Mutational analysis of a minibinder against a PhnB-like protein

A tyrosine projecting from a helix marked the binding site on the target, a PhnB-like domain-containing protein from Bacillota. The binder was a 73-residue minibinder. Every structure and binding outcome described here was predicted computationally rather than measured.

Target sequence: MLIPHLHFNGNCKEAISLYEKAFNTKADSIIQNSDYAPEEYKNDNRIAHAVMPIHGQKVFFNDRFGKKDTSTDIAVHLIVMFKSEADLLSCYDIMKEGSTTIDPLETLPYSPLAVQFIDKFGVQWGFMVDPSGEG

Starting binder sequence: SKYRRMEIYKQFTHEGKPYTALLIDENGKASMRVRLPGSDEFIEFSKLSKEHKEIVHEGINSGRALVRLREVN

Computed backbone of the complex, before any changes:
């Protein structure tokens, strides 16, 4: 499964509204920073995460900000869900040449194996194993 | 909605150390738990130190957080 993750600079909520209209769809979840931390972030209505189906494809959204966000040049990264560790490793072994590692190969609490990198062509990828195949 | 709970795992690295945030949307009510570097457990966002709250706030709102979605009915 391939999942696009779109990054915005404070206007994600406006973009979600436009895409809902254009694609005749509805976000499955929209979480603002104030939603999970109303005391700390009561005036922070930027999108922490949103999920929307576009033509049957899950798409992820957030507003990006923060210190040292060098990824401000990359508006989209691609998430690839592999069914097995072997398939992930085979693919990554080919793609890692000339890449910049964001997160090295490791076990995550929600995935047996994951890696995040920018390939030699400037495309940001997140690879993870999802044995369920749901993403 | 057909599901009762959506679990959104966000992993990011701060100063070479891994953080995992778990955003939970349960019937339109949002909360967060966090697994800090070197820990085996998720703790409530409200129980984090001010420093860790700031790290997580920036990390989950970066272009570099790796996300997995889990839907629970």
């Amino acid at each position: 499964m391939l999942i696009p993750h779109l990054h915005f600079n404070g206007n994600c909520k406006e973009a979600i509204s436009l895409y809902e209209k254009a694609f005749n769809t509805k976000a499955d979840s929209i979480i603002q920073n104030s939603d999970y931390a109303p005391e700390e972030y009561k005036n922070d209505n930027r999108i922490a995460h949103a999920v929307m189906p576009i033509h049957g494809q899950k798409v992820f959204f957030n507003d990006r900000f923060g210190k040292k966000d060098t990824s401000t040049d990359i508006a989209v990264h691609l998430i690839v869900m592999f069914k097995s560790e072997a398939d992930l490793l085979s693919c990554y072994d080919i793609m890692k040449e000339g890449s910049t590692t964001i997160d090295p190969l490791e076990t995550l609490p929600y995935s047996p194996l994951a890696v995040q990198f920018i390939d030699k062509f400037g495309v940001q990828w997140g690879f993870m194993v999802d044995p369920s195949g749901e993403g | 909605s057909k599901y009762r709970r959506m679990e959104i795992y966000k992993q990011f690295t701060h100063e070479g150390k891994p953080y995992t945030a778990l955003l939970i949307d349960e019937n339109g009510k949002a909360s967060m738990r966090v697994r800090l570097p070197g820990s085996d457990e998720f703790i409530e966002f409200s129980k984090l130190s001010k420093e860790h709250k700031e790290i997580v706030h920036e990390g989950i709102n970066s272009g570099r957080a790796l996300v997995r979605l889990r839907e629970v009915n």

In the starting model, this tyrosine, target Y36, lay against binder L23, M32, F45 and I60. The loop after the binder's helix made backbone hydrogen bonds to the target, and its fourth strand rested on largely nonpolar target residues. Each variant was made from, and compared with, the best design so far, termed the incumbent.

(1) The mutations evaluated were M32G and I60T, and the variant was predicted to bind about as tightly as the incumbent, which was retained. Glycine in the third strand gave up most of methionine's contact with target Y36, while threonine in the helix replaced packing against that tyrosine with a hydrogen bond. The polar gain may have offset the nonpolar loss.

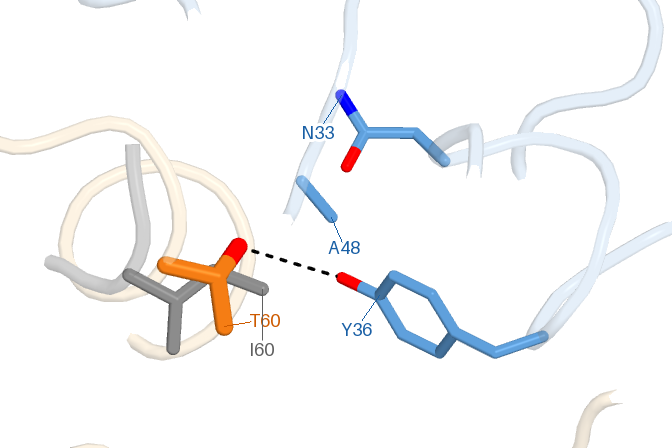
Binder I60T with target N33, Y36 and A48, showing the old side chain in gray, the new in orange and target residues in blue. Throughout, dashed lines are the polar contacts of just the one model drawn; the text follows the consensus of the predictions, so the two can differ.

(2) M32W with R64Q greatly weakened predicted binding. In the incumbent, binder M32 touched target Y36, and binder R64, in the loop after the helix, contacted target S71, I102 and Q116. The variant could not be placed reliably on the target, so crowding by the larger tryptophan remained only a conjecture.

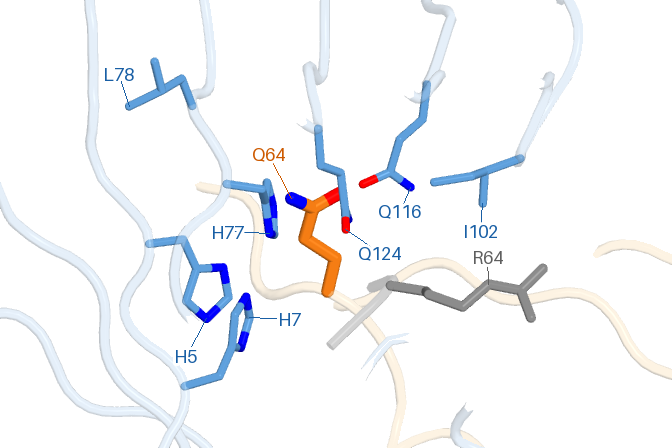
Binder R64Q, laid onto the earlier design's pose, with target H77, I102, Q116 and Q124.

(3) The finding for Y9V with H57M was that the pair weakened the modelled interaction. Valine in the first strand still touched target Y110. Methionine in the helix kept histidine's contacts with target Y41 and F65 and added N33 and Y36, but lost the hydrogen bond to target D44. Extra packing may have been a poor substitute for that bond.

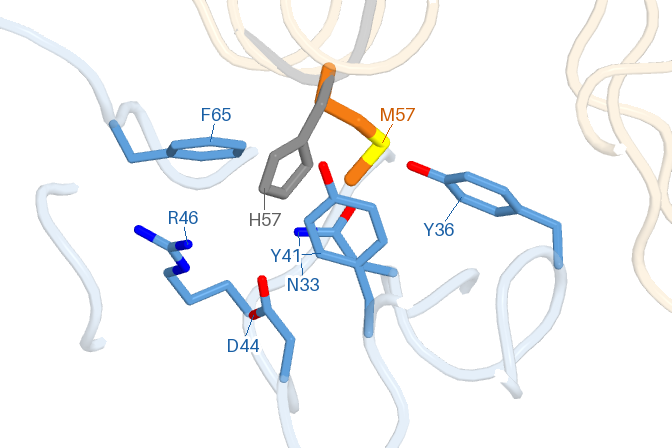
Binder H57M with target N33, Y36, Y41, D44 and F65.

(4) Introducing F12K and F45L sharply lowered predicted affinity, leaving no dependable model of the complex. Binder F12, in the first strand, had made no persistent target contact, whereas loop residue F45 had rested against target Y36, A37 and Y41. Either disturbed aromatic packing or an effect of lysine on the binder's fold could have been responsible.

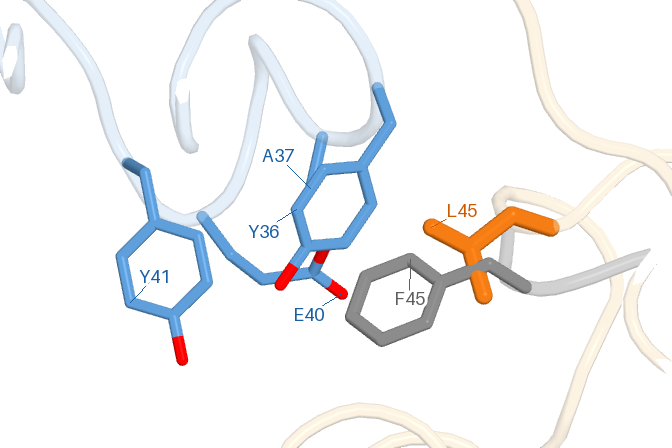
Binder F45L with target Y36, A37, E40 and Y41.

(5) When R64G and L66M were evaluated, the result was a looser predicted binder than the incumbent. Binder L66, in the fourth strand, had packed against target I79, G126 and M128 and hydrogen-bonded through its backbone to target Y110. Neither new residue held a steady contact, perhaps because glycine and methionine made this segment more mobile.

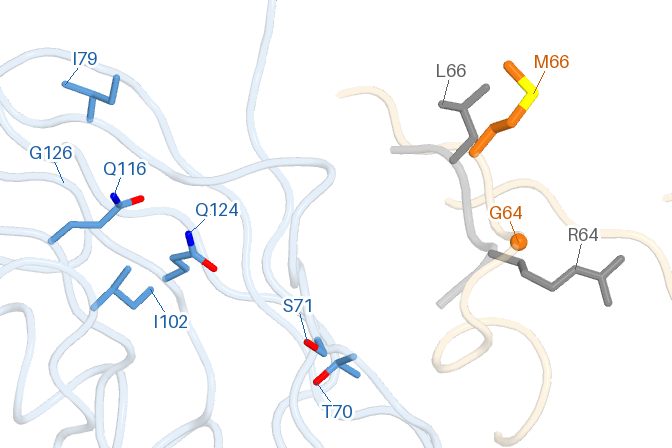
Binder L66M and R64G with target S71, I79, I102, Q116 and G126.

(6) F42V with E71Q weakened computed binding. Glutamine in the fourth strand removed a negative charge near target D28, ordinarily a favorable change, and binder loop position 42 had no stable target contact before or after. Binder T20 and V67 lost contact with target P109 and H5, respectively, but the mutated residues' own contacts did not explain the result.

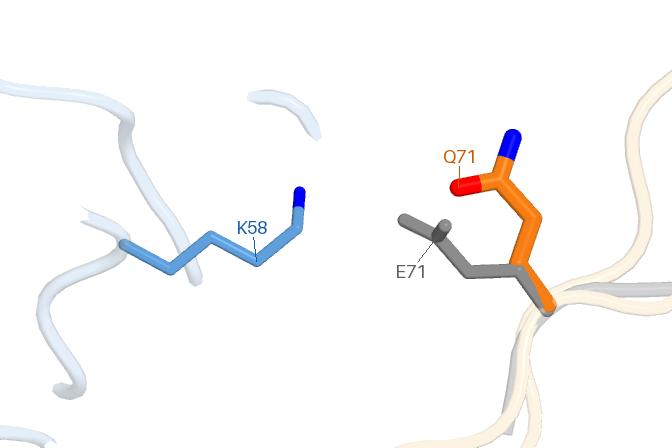
Binder E71Q with target K58.

(7) The point about K10A with A30I was that it strengthened the predicted interaction, and this variant became the incumbent. Isoleucine in the third strand kept alanine's contacts with target I31 and D35 and also reached Y36. Position 10, in the first strand, surrendered packing against target H49 and a hydrogen bond to the backbone of target A48, while binder I60 moved from target Y36 to A48. Fuller nonpolar packing plausibly helped, although neither mutation was tested alone.

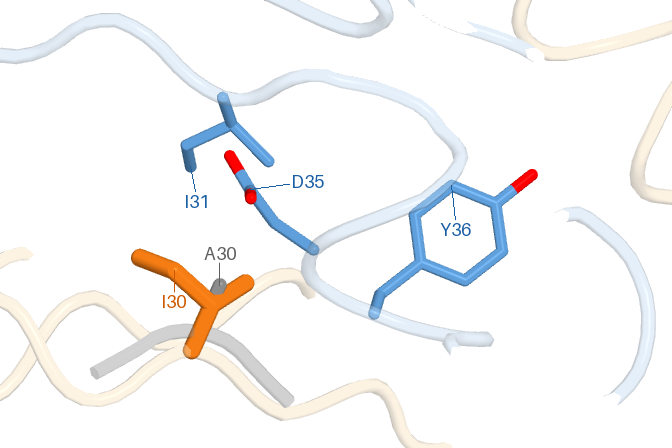
Binder A30I with target I31, D35 and Y36.

(8) Introducing I8A and F45L greatly reduced expected affinity, and no reliable binding arrangement emerged. Binder I8, in the first strand, had contacted target H49, and binder F45 had covered target Y36, A37, E40 and Y41. Shrinking both side chains may have loosened two separate patches at once.

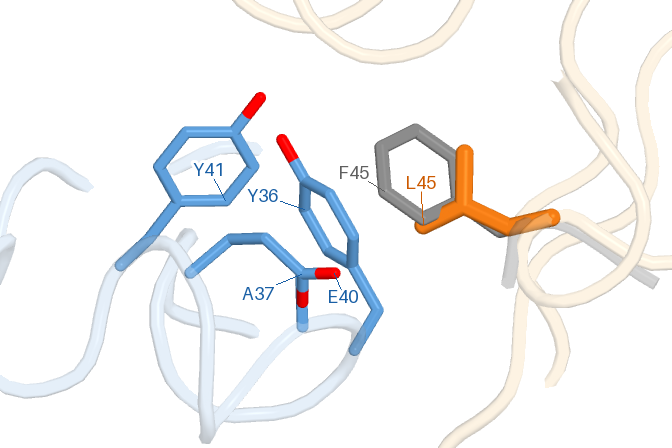
Binder F45L beside target Y36, A37, E40 and Y41.

(9) R4T and F45I were evaluated next, giving a binder predicted to be about as tight as the incumbent, which stayed. Threonine lost the loop arginine's hydrogen bond to the backbone of target D28, and isoleucine touched only target Y36. An aromatic ring at binder position 45 thus appeared dispensable here. The contacts did not explain the contrast with the leucine variants, which carried different partner mutations.

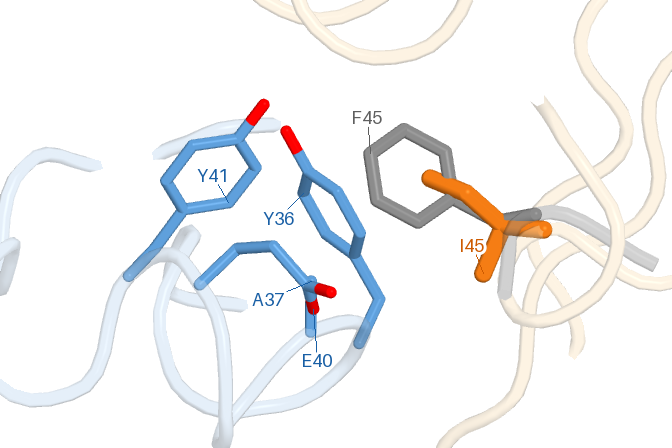
Binder F45I with target Y36, A37, E40 and Y41.

(10) Q11A with A65N improved predicted binding, and both mutations were carried forward. Alanine in the first strand preserved glutamine's packing against target L108 and Y110. Asparagine at loop position 65 only grazed target H5, H77 and Q116, as alanine had, and added a marginal contact with target N62. These nearly unchanged contacts left the gain unexplained.

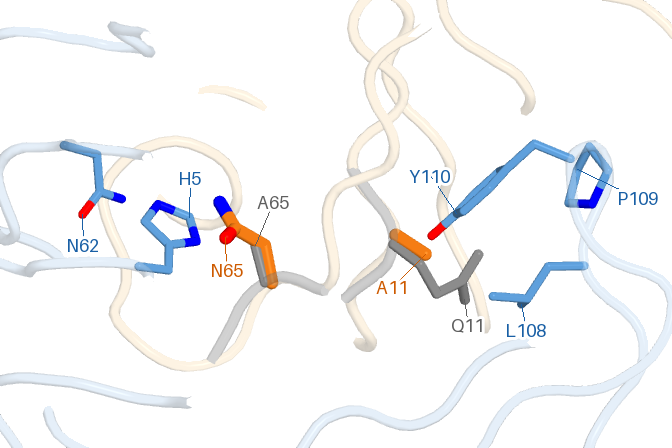
Binder Q11A and A65N with target H5, N62, L108, P109 and Y110.

(11) The finding for A11L with N61Y was a much weaker modelled interaction, without a trustworthy placement of the binder. Binder N61, just after the helix, had hydrogen-bonded to target N33 and to the backbone at target I47, D63, F65 and G66. A bulky tyrosine probably fitted this network poorly, and leucine may have crowded target L108 and Y110.

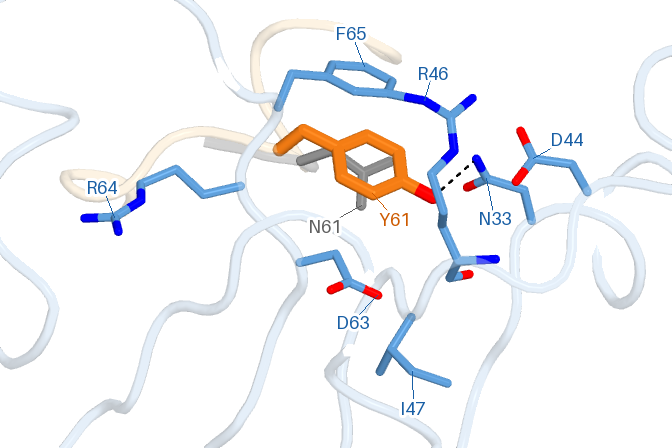
Binder N61Y with target N33, I47, D63 and F65.

(12) Introducing A11M and H57Y lowered predicted affinity steeply. Tyrosine retained histidine's contacts with target Y41, D44 and F65, packed against N33 and gained a hydrogen bond to target R46. Methionine kept target L108 but lost Y110, as did binder T20 and L66. Disruption around target Y110 may have outweighed any gain at the binder's helix.

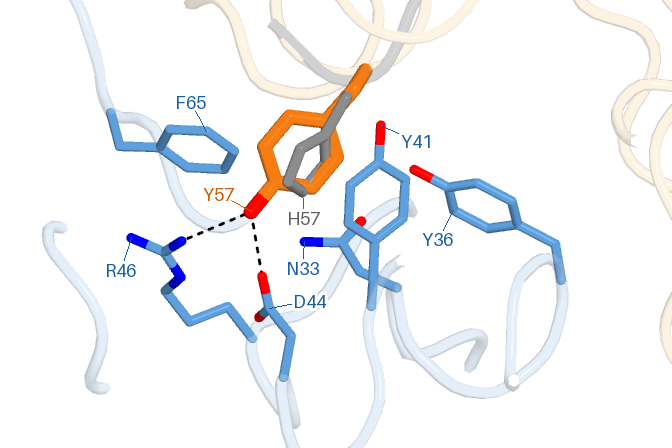
Binder H57Y with target N33, Y41, D44, R46 and F65.

(13) Evaluation of F45D and H57M gave a far looser predicted binder than the incumbent. Aspartate kept only a faint contact with target Y36, methionine again lacked the bond to target D44, and binder K53 lost its salt bridge to target E40. A carboxylate was probably ill suited to this aromatic, acidic patch.

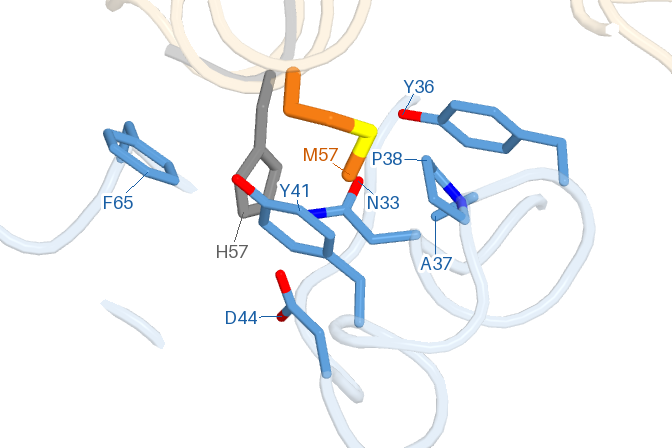
Binder H57M with target N33, Y36, A37, Y41 and D44.

(14) L23V with L69M weakened modelled binding. The shorter valine in the second strand touched target I31 but no longer reached Y36. Methionine in the fourth strand kept leucine's packing against target V51, K58 and F60 and added a backbone hydrogen bond to target G135. The lost reach at binder position 23 therefore seemed the likelier cause, though it was not isolated.

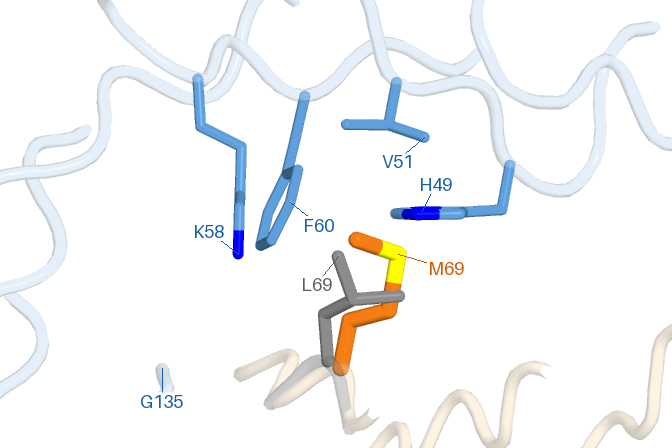
Binder L69M with target V51, K58, F60 and G135.

(15) The point about N61Y with R68V was that it severely weakened the predicted interaction, and the binder's position could not be established. Besides replacing the hydrogen-bonding asparagine, the variant removed a fourth-strand arginine that had lain against target Y110 and M128 and formed a salt bridge with target D130. Valine presumably lacked the reach to cover that surface.

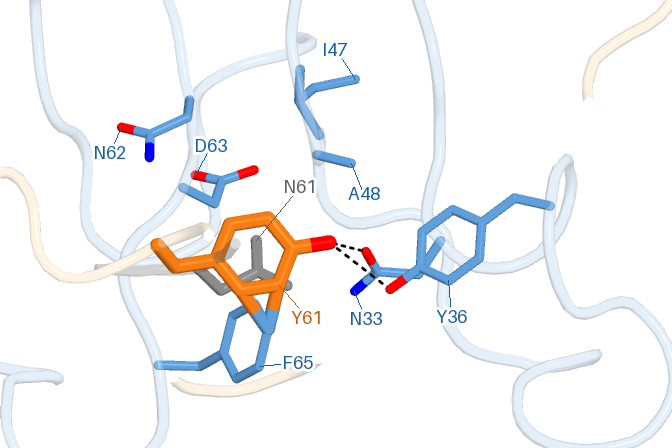
Binder N61Y beside target N33, I47, N62, D63 and F65.

(16) Introducing M6L and R68Y raised predicted affinity, producing a new incumbent. Tyrosine gave up the salt bridge to target D130 but kept target Y110 and M128 and added M81 and P131. Leucine in the first strand only brushed target D28 and S29, where methionine had packed. An aromatic ring may have suited the methionine-rich patch better than a charge, although M6L could also have contributed.

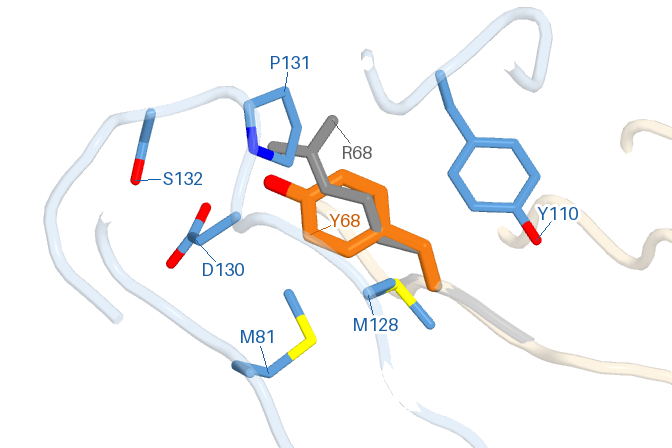
Binder R68Y with target M81, Y110, M128, D130 and P131.

(17) E54M and N61K were evaluated together, and the variant was predicted to bind far more loosely than the incumbent. Binder helix position 54 scarcely contacted target Y41 in either form. Lysine kept hydrogen bonds to target N33 and F65, but lost those to the backbone of target I47 and D63 and approached target R46. Lost bonds and charge repulsion offered a plausible explanation.

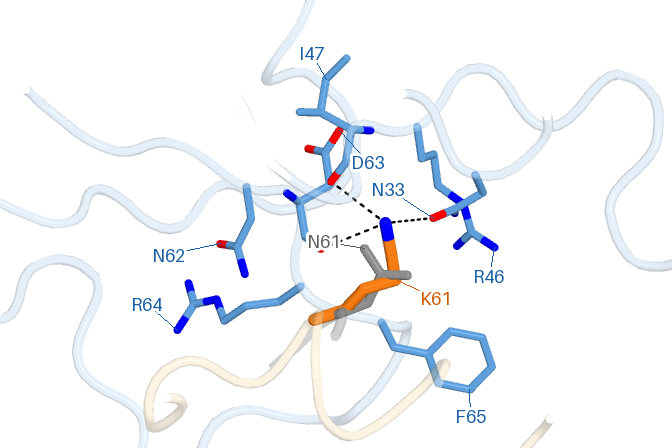
Binder N61K with target N33, R46, I47, D63 and F65.

The best design overall was variant 16, which carried M6L, K10A, Q11A, A30I, A65N and R68Y. It was predicted to bind far better than the starting design, with a confidently modelled interface.

Final binder sequence: SKYRRLEIYAAFTHEGKPYTALLIDENGKISMRVRLPGSDEFIEFSKLSKEHKEIVHEGINSGRNLVYLREVN

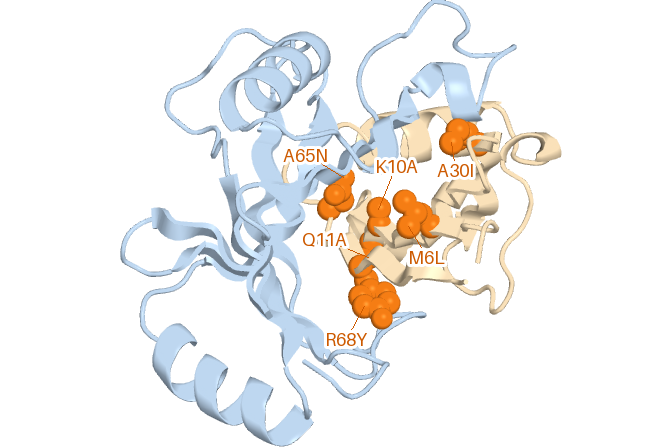
The final complex, with the target in pale blue, the binder in pale orange and side chains that differ from the start as orange spheres.

Because mutations came in pairs, preferences at single positions remained inferences. The predictions favored nonpolar cover around target Y36, supplied by binder L23, I30, M32 and F45, although variants with glycine at 32 or isoleucine at 45 were tolerated. They also favored a hydrophobic fourth strand comprising binder L66, V67, Y68 and L69, and a small residue at binder position 11 against target L108 and Y110. Polar recognition rested largely on binder H57 and N61, with their hydrogen bonds, and on the salt bridge from binder K53 to target E40. On the binder, the predictions argued against bulk at 11, tyrosine or lysine at 61, leucine or aspartate at 45, shortening to alanine at 8 or valine at 23 or 68, and the tested replacements of H57, R64 and L66.